The target is an ArsR family transcriptional regulator from Halobacteria, or possibly one domain of it. The site, approached here by a nanobody (VHH), spans two helices, neighbouring strands and adjoining loops.

Target sequence: MRKSADWMTIWDDRILEIMSAEGPTSPTPLSKHEYVDIGKSGVSKRLNRMKDHGLVQELGNGVYSITPAGESYLEGELDAKSIEEGSEAENGDENAHV

Starting nanobody: EVQLVESGGGVVQPGGSLRLSCAASGFTISTYYMYWYRQAAGIERELIASINTKGIIYYVDSVKGRFTISRDNSENTMYLQMNSLRAEDTGLYYCAAKDASYYGYSGPQYWGQGTLVTVSS

Modelled complex:
């Protein structure tokens, strides 16, 4: 069973499932996906929130992919509540939150 | 020591084909997310293809149907087959990698030095 955090919505789970099954993607195709019933701006908000919590990463040109943490969350192996939300790193040489 | 070495770049006419190789050492490519990026002069580096540890593949729209990413785990090498090449495909092509067990949220961890592809008549 997945261990979601209070900040997460059903759309986060669906977006992660799509990315895990179909690979990297961007807000526009996600907003048109049959399992996603929120618009492009809503998808962008979810992706940014999940990025801030380490569940997705930006790969360039507006493309996101699921991270190893996101895969572990989907498999019930990671507790999304345990991810620190208040200590995002600034620029620099870092492996923040690992 | 992790290294990625690209090869296979060159000069080709529009409509032609090239196959790029990315030889990896210091890690097993099946345990890493693997990527191809390209960079034209004066433009930001663009993700064009990737393959994850499950074999799930991504292509940017501009290369879909023309480019094919693959890997050969026995040779620890990733490939990019580029067909129907166009002038806008000209650029420096990089392979990149990220350890699938690494939880950081920056992009790829390791980069090759790039191989040049020039599409011109």

All structures and binding changes described here are computed predictions, not laboratory measurements. Each mutant is built on and compared with the running best, initially the starting nanobody.

Mutant Y33H has a far lower predicted affinity than the running best. In CDR1, Tyr33 rests against target Pro68, whereas the mutant cannot be placed with confidence. The smaller, more polar histidine probably covers the proline less well.

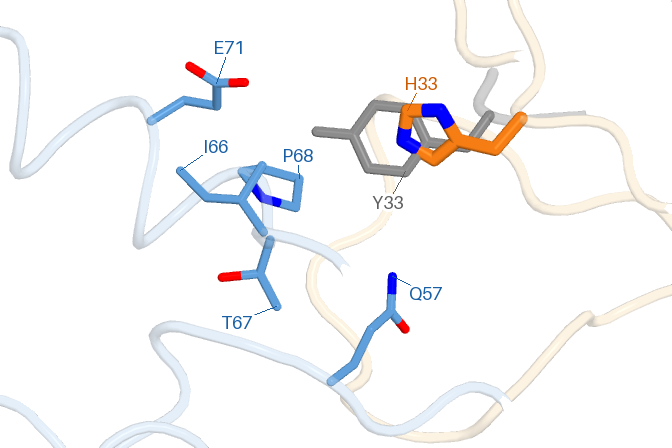
Y33H, with the old side chain in gray, the new in orange, and target residues including Pro68 and Glu71 in blue. Dashes in these pictures mark polar contacts in a single prediction; the discussion ignores those that don't recur across predictions.

All told, Y58F/Y102W/G107Q is predicted to bind far more weakly. CDR2 Tyr58 lies against target Pro24 and Val63, while CDR3 Tyr102 and Gly107 only graze the site. No reliable complex emerges, and the three effects cannot be separated.

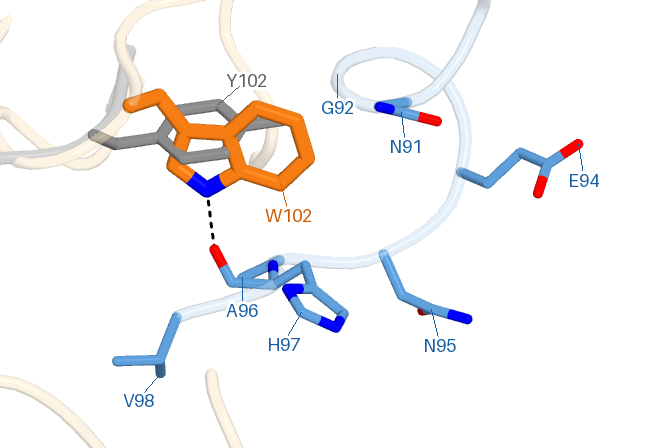
Y102W with target residues including Glu94, Asn95 and His97.

Introducing I56M brings a decline in predicted binding. CDR2 Ile56 sits against target Ala21 and Glu22, and placement becomes uncertain with methionine. A compact, branched side chain may suit this helix end better than a flexible one.

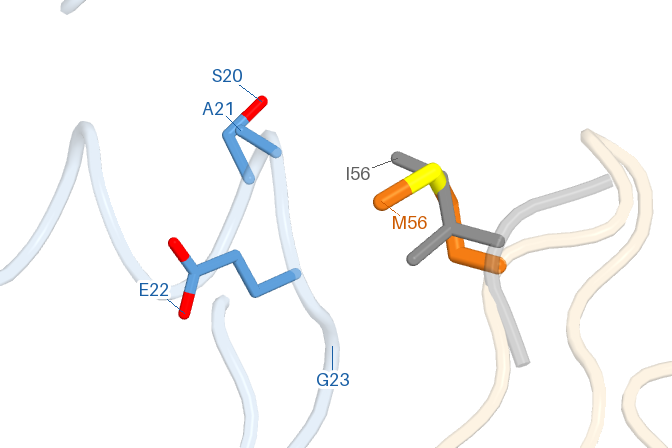
I56M with target Ser20, Ala21, Glu22 and Gly23.

With A100V/Y103L/G104L, the binder is expected to bind less avidly. Of these CDR3 residues, only Tyr103 has substantial contacts, covering target Pro68 and Ala69 and hydrogen bonding to Ser72. Losing its ring and hydroxyl may matter, but the mutant yields no dependable structure to inspect.

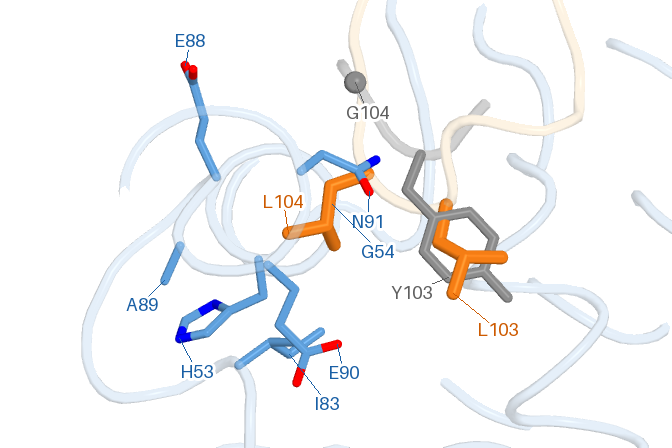
Y103L/G104L with target residues including His53, Gly54 and Ile83.

For S50N/Y102R/Y103F, predicted affinity is sharply down. Binder Ser50 (CDR2) and Tyr102 merely brush target Pro24 and Pro68, respectively, and Phe103 lacks the hydroxyl for bonding to target Ser72. The binding mode is unresolved, and no single substitution can be blamed.

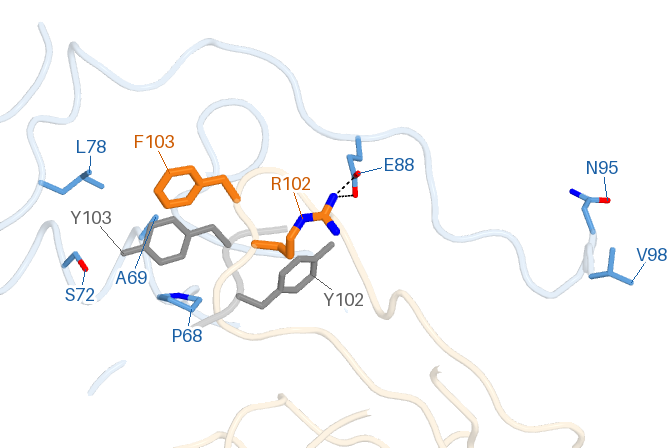
Y102R/Y103F with target residues including Pro68, Ala69 and Ser72.

Mutant K98Q has a far higher predicted affinity and becomes the running best. In CDR3, Gln98 keeps the hydrogen bond that lysine makes to target Gln57, though not the packing, and binder Lys54 gains a bond to the backbone of target Ser20. Glutamine can both donate and accept hydrogen bonds, and may pair with the target amide without the cost of burying a charge.

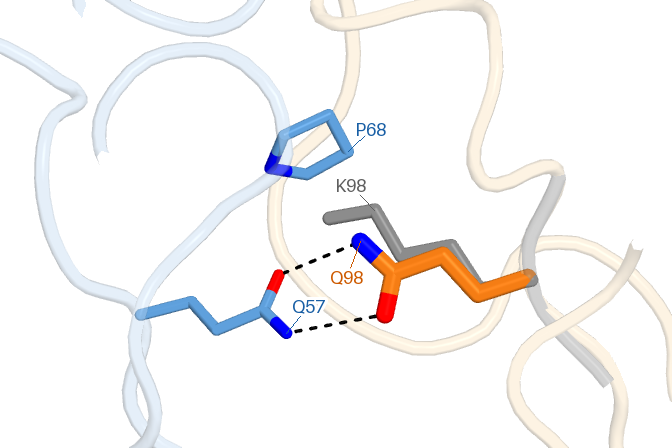
K98Q with target Gln57 and Pro68.

Overall, Y33F/Y58G/G104N is predicted to bind much more weakly. Binder position 33 loses its hydroxyl, position 58 loses the ring covering target Pro24 and Val63, and Gly104 has no stable contact to lose. Removing the ring is a plausible cause, although it is not isolated and the complex is uncertain.

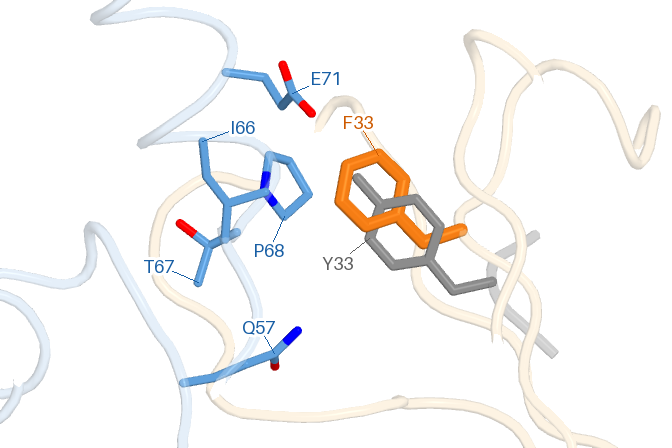
Y33F with target residues including Ile66, Thr67 and Pro68.

Introducing S106A produces no clear shift in predicted binding, and serine stays. This CDR3 residue skims target Gln57 and Glu58 as serine and only Gln57 as alanine, suggesting that its hydroxyl contributes little.

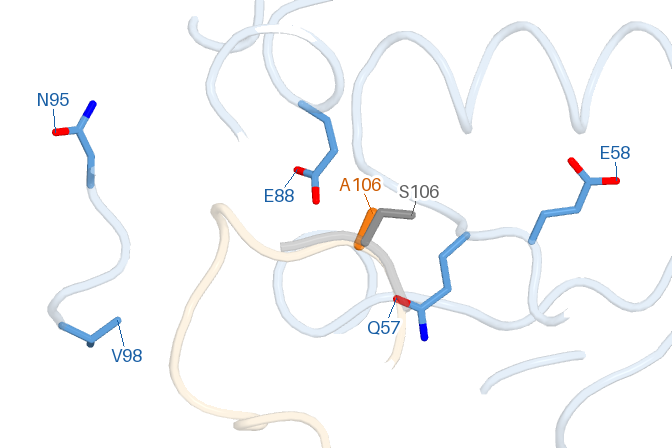
S106A with target residues including Gln57 and Glu58.

With Y33D, the binder is expected to hold the target less tightly. The packing of binder Tyr33 on target Pro68 disappears, aspartate finds no lasting partner, and the nanobody shifts. As with histidine, a smaller polar group appears to be a poor match for proline.

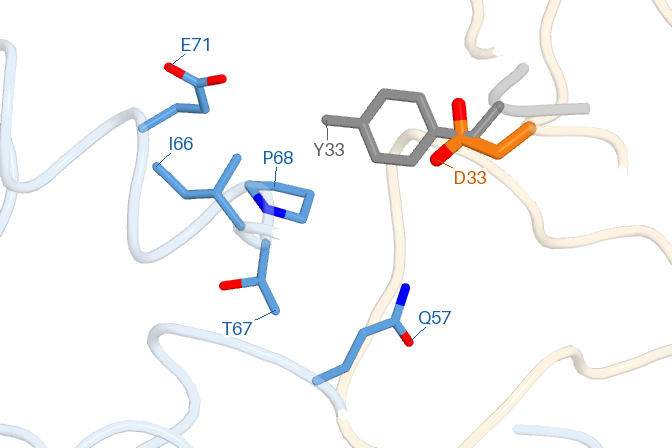
Y33D with target residues including Pro68 and Glu71.

For Y58W, predicted affinity is essentially flat, and tyrosine is retained. Binder Trp58 still covers target Pro24 and Val63 and adds a hydrogen bond to the Pro24 backbone, while binder Ile56 gains packing against target Glu22. Framework Leu47, however, loses its backbone bond to target Asn61, which may offset these gains.

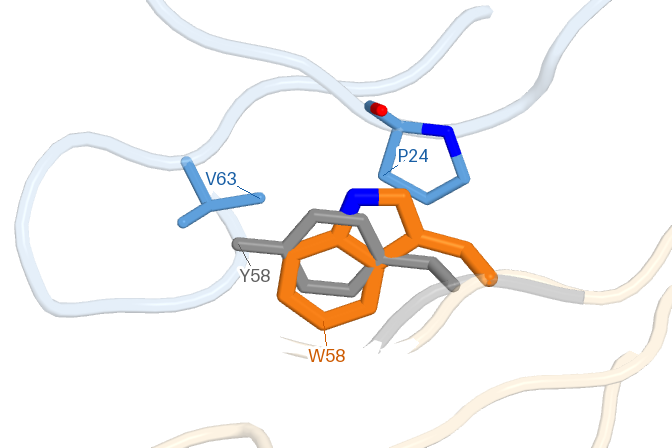
Y58W with target Pro24 and Val63.

Mutant S50N/K54Y/I56F has a far lower predicted affinity than the running best. In CDR2, Lys54 hydrogen bonds to target Ser20 and forms a salt bridge with target Glu71, whereas Ser50 and Ile56 make only glancing contact. The mutant has no convincing placement, perhaps because of the lost charge, the added bulk or both.

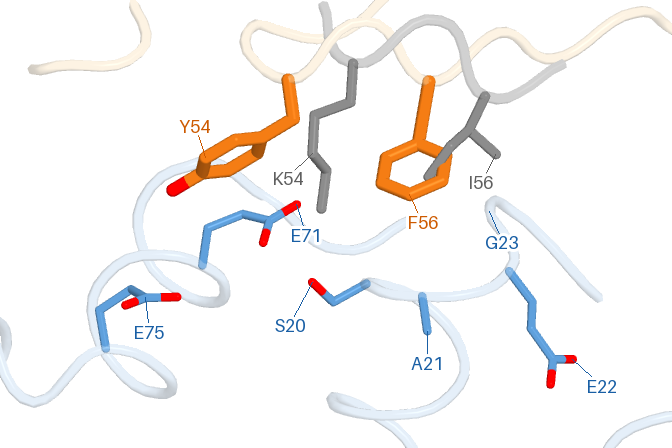
K54Y/I56F with target residues including Ser20, Ala21 and Glu71.

All told, Y103R is predicted to bind about as well as the running best and is not kept. In this background, binder Tyr103 contacts target Pro68, Ala69 and Leu78 and bonds to the Gly92 backbone. Arginine keeps the Ala69 contact and bonds to target Ser72 and the Glu77 backbone as the nanobody shifts, apparently trading packing for polar contacts.

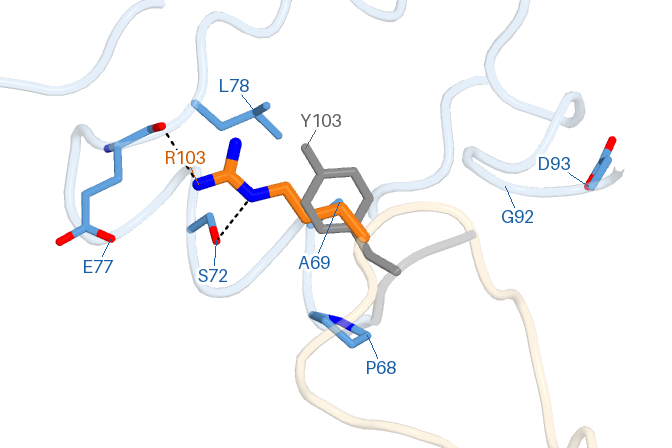
Y103R with target residues including Ala69, Ser72 and Glu77.

Introducing Y102N leaves predicted binding much the same, and the running best stands. Either side chain only brushes target Pro68, so the binder seems not to need a ring here.

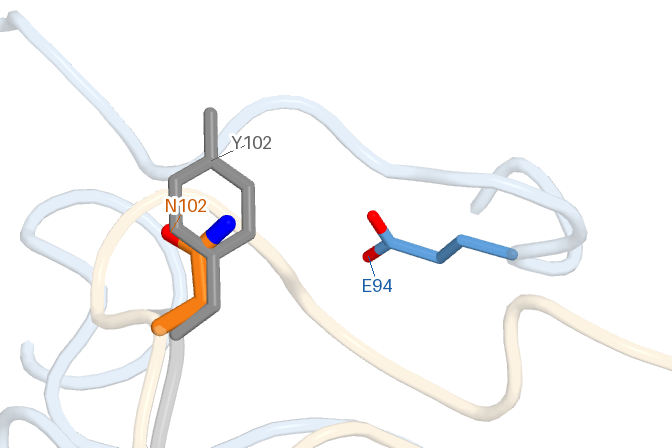
Y102N with target Glu94.

With Y35W/Y103F/G104R, the binder is expected to bind far less avidly. CDR1 Trp35 still meets target Leu59, binder Phe103 keeps its packing but loses the bond to target Gly92, and binder Arg104 scarcely reaches target Ala89 and Glu90. Framework Leu47 also loses its contacts with target Asn61 and Val63. The larger Trp35 might push the framework away, but it is not tested alone.

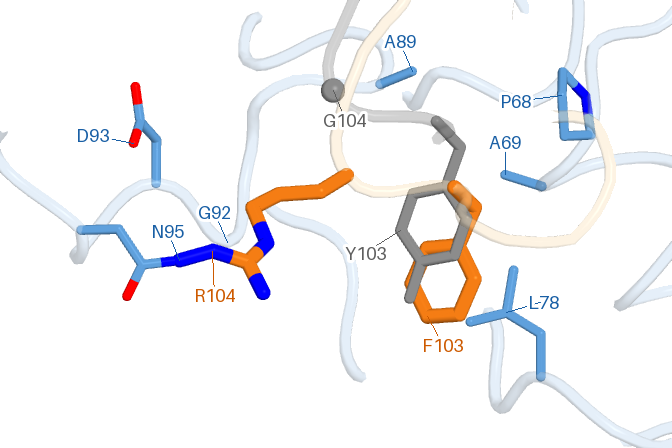
Y103F/G104R with target residues including Pro68, Leu78 and Ala89.

For Y33W/Y102D/Y105S, predicted affinity is up, and all three substitutions join K98Q in the running best. Where binder Tyr33 packs only against target Pro68, tryptophan spreads across Ile66, Thr67, Pro68 and Glu71. In CDR3, Asp102 and Ser105 remain peripheral, and Tyr103 gains packing against target Ser72. The broader indole ring is the likeliest contributor, although no mutant isolates it.

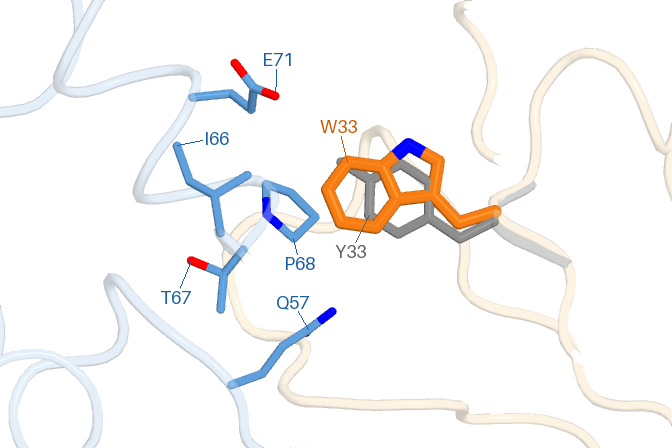
Y33W with target residues including Ile66, Thr67, Pro68 and Glu71.

Mutant G107L has a far lower predicted affinity than the running best. The backbone of binder Gly107 now hydrogen bonds to target Gln57, and leucine preserves that bond, so the contacts do not explain the loss. CDR3 may depend on the small size or conformational freedom of glycine.

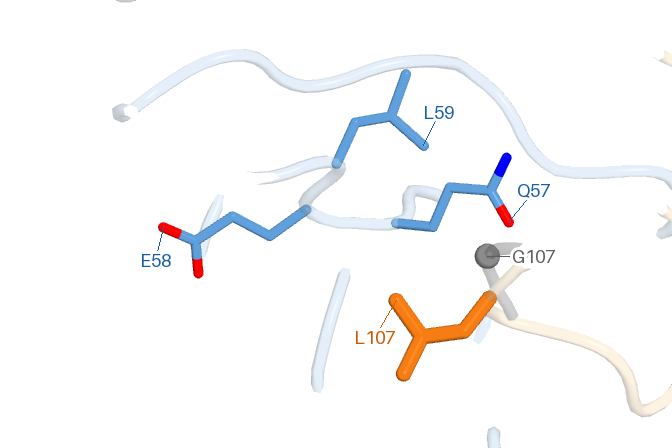
G107L with target Gln57, Glu58 and Leu59.

On balance, Y103W is predicted to bind much as before, and tyrosine stays. Tryptophan retains the contacts with target Pro68, Ala69 and Ser72, extends to Glu77 and Leu78, and hydrogen bonds to Ser72. The extra contacts bring no evident benefit.

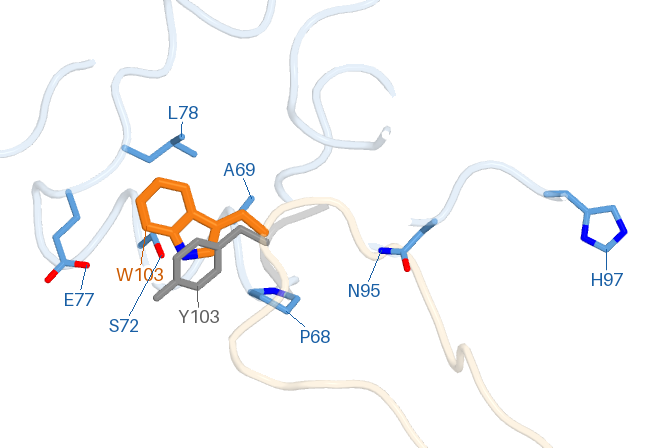
Y103W with target residues including Pro68, Ser72, Glu77 and Leu78.

Introducing Y35L/K54S/Y103H brings a steep decline in predicted binding. In the running best, binder Tyr35 engages target Gln57 and Leu59, binder Lys54 holds target Ser20 and Glu71, and binder Tyr103 covers target Pro68, Ala69 and Ser72. All three side chains shrink at once and no trustworthy complex results, so the loss cannot be apportioned.

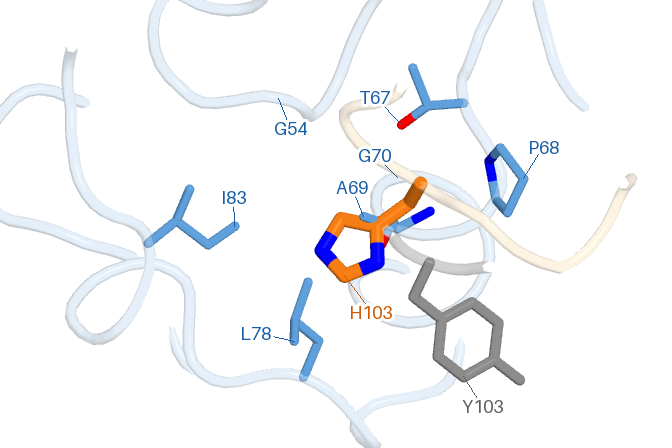
Y103H, laid onto the earlier design's pose, with target residues including Thr67, Pro68 and Ala69.

The best design overall is Y33W/K98Q/Y102D/Y105S, which has a confidently modelled interface and is predicted to bind far better than the starting nanobody.

Final sequence: EVQLVESGGGVVQPGGSLRLSCAASGFTISTYWMYWYRQAAGIERELIASINTKGIIYYVDSVKGRFTISRDNSENTMYLQMNSLRAEDTGLYYCAAQDASDYGSSGPQYWGQGTLVTVSS

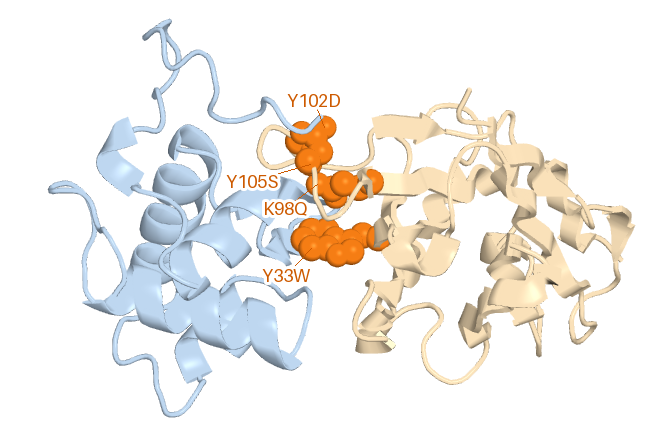
The final complex, with the target in pale blue, the binder in pale orange and the side chains that differ from the start as orange spheres.

Against this target, the predictions favor a large aromatic residue at binder position 33, over target Pro68, and neutral glutamine rather than lysine at position 98, beside target Gln57. Binder Tyr35 and the Gly107 backbone also hydrogen bond to that glutamine. Binder Tyr35 and the unvaried framework residues Tyr37 and Leu47 surround target Leu59. In CDR2, the favored arrangement is lysine at 54 facing target Ser20 and Glu71, isoleucine at 56 against target Ala21, and tyrosine or tryptophan at 58 over target Pro24 and Val63.

Binder position 103 accepts tyrosine, tryptophan or arginine, all large and able to hydrogen bond, while positions 102 and 106 tolerate the single substitutions tried. The predictions argue against small polar residues at 33, methionine at 56 and leucine at 107. Less certainly, because the evidence comes from combined substitutions, they also disfavor replacing binder Tyr35 or Lys54, or removing the ring at 58.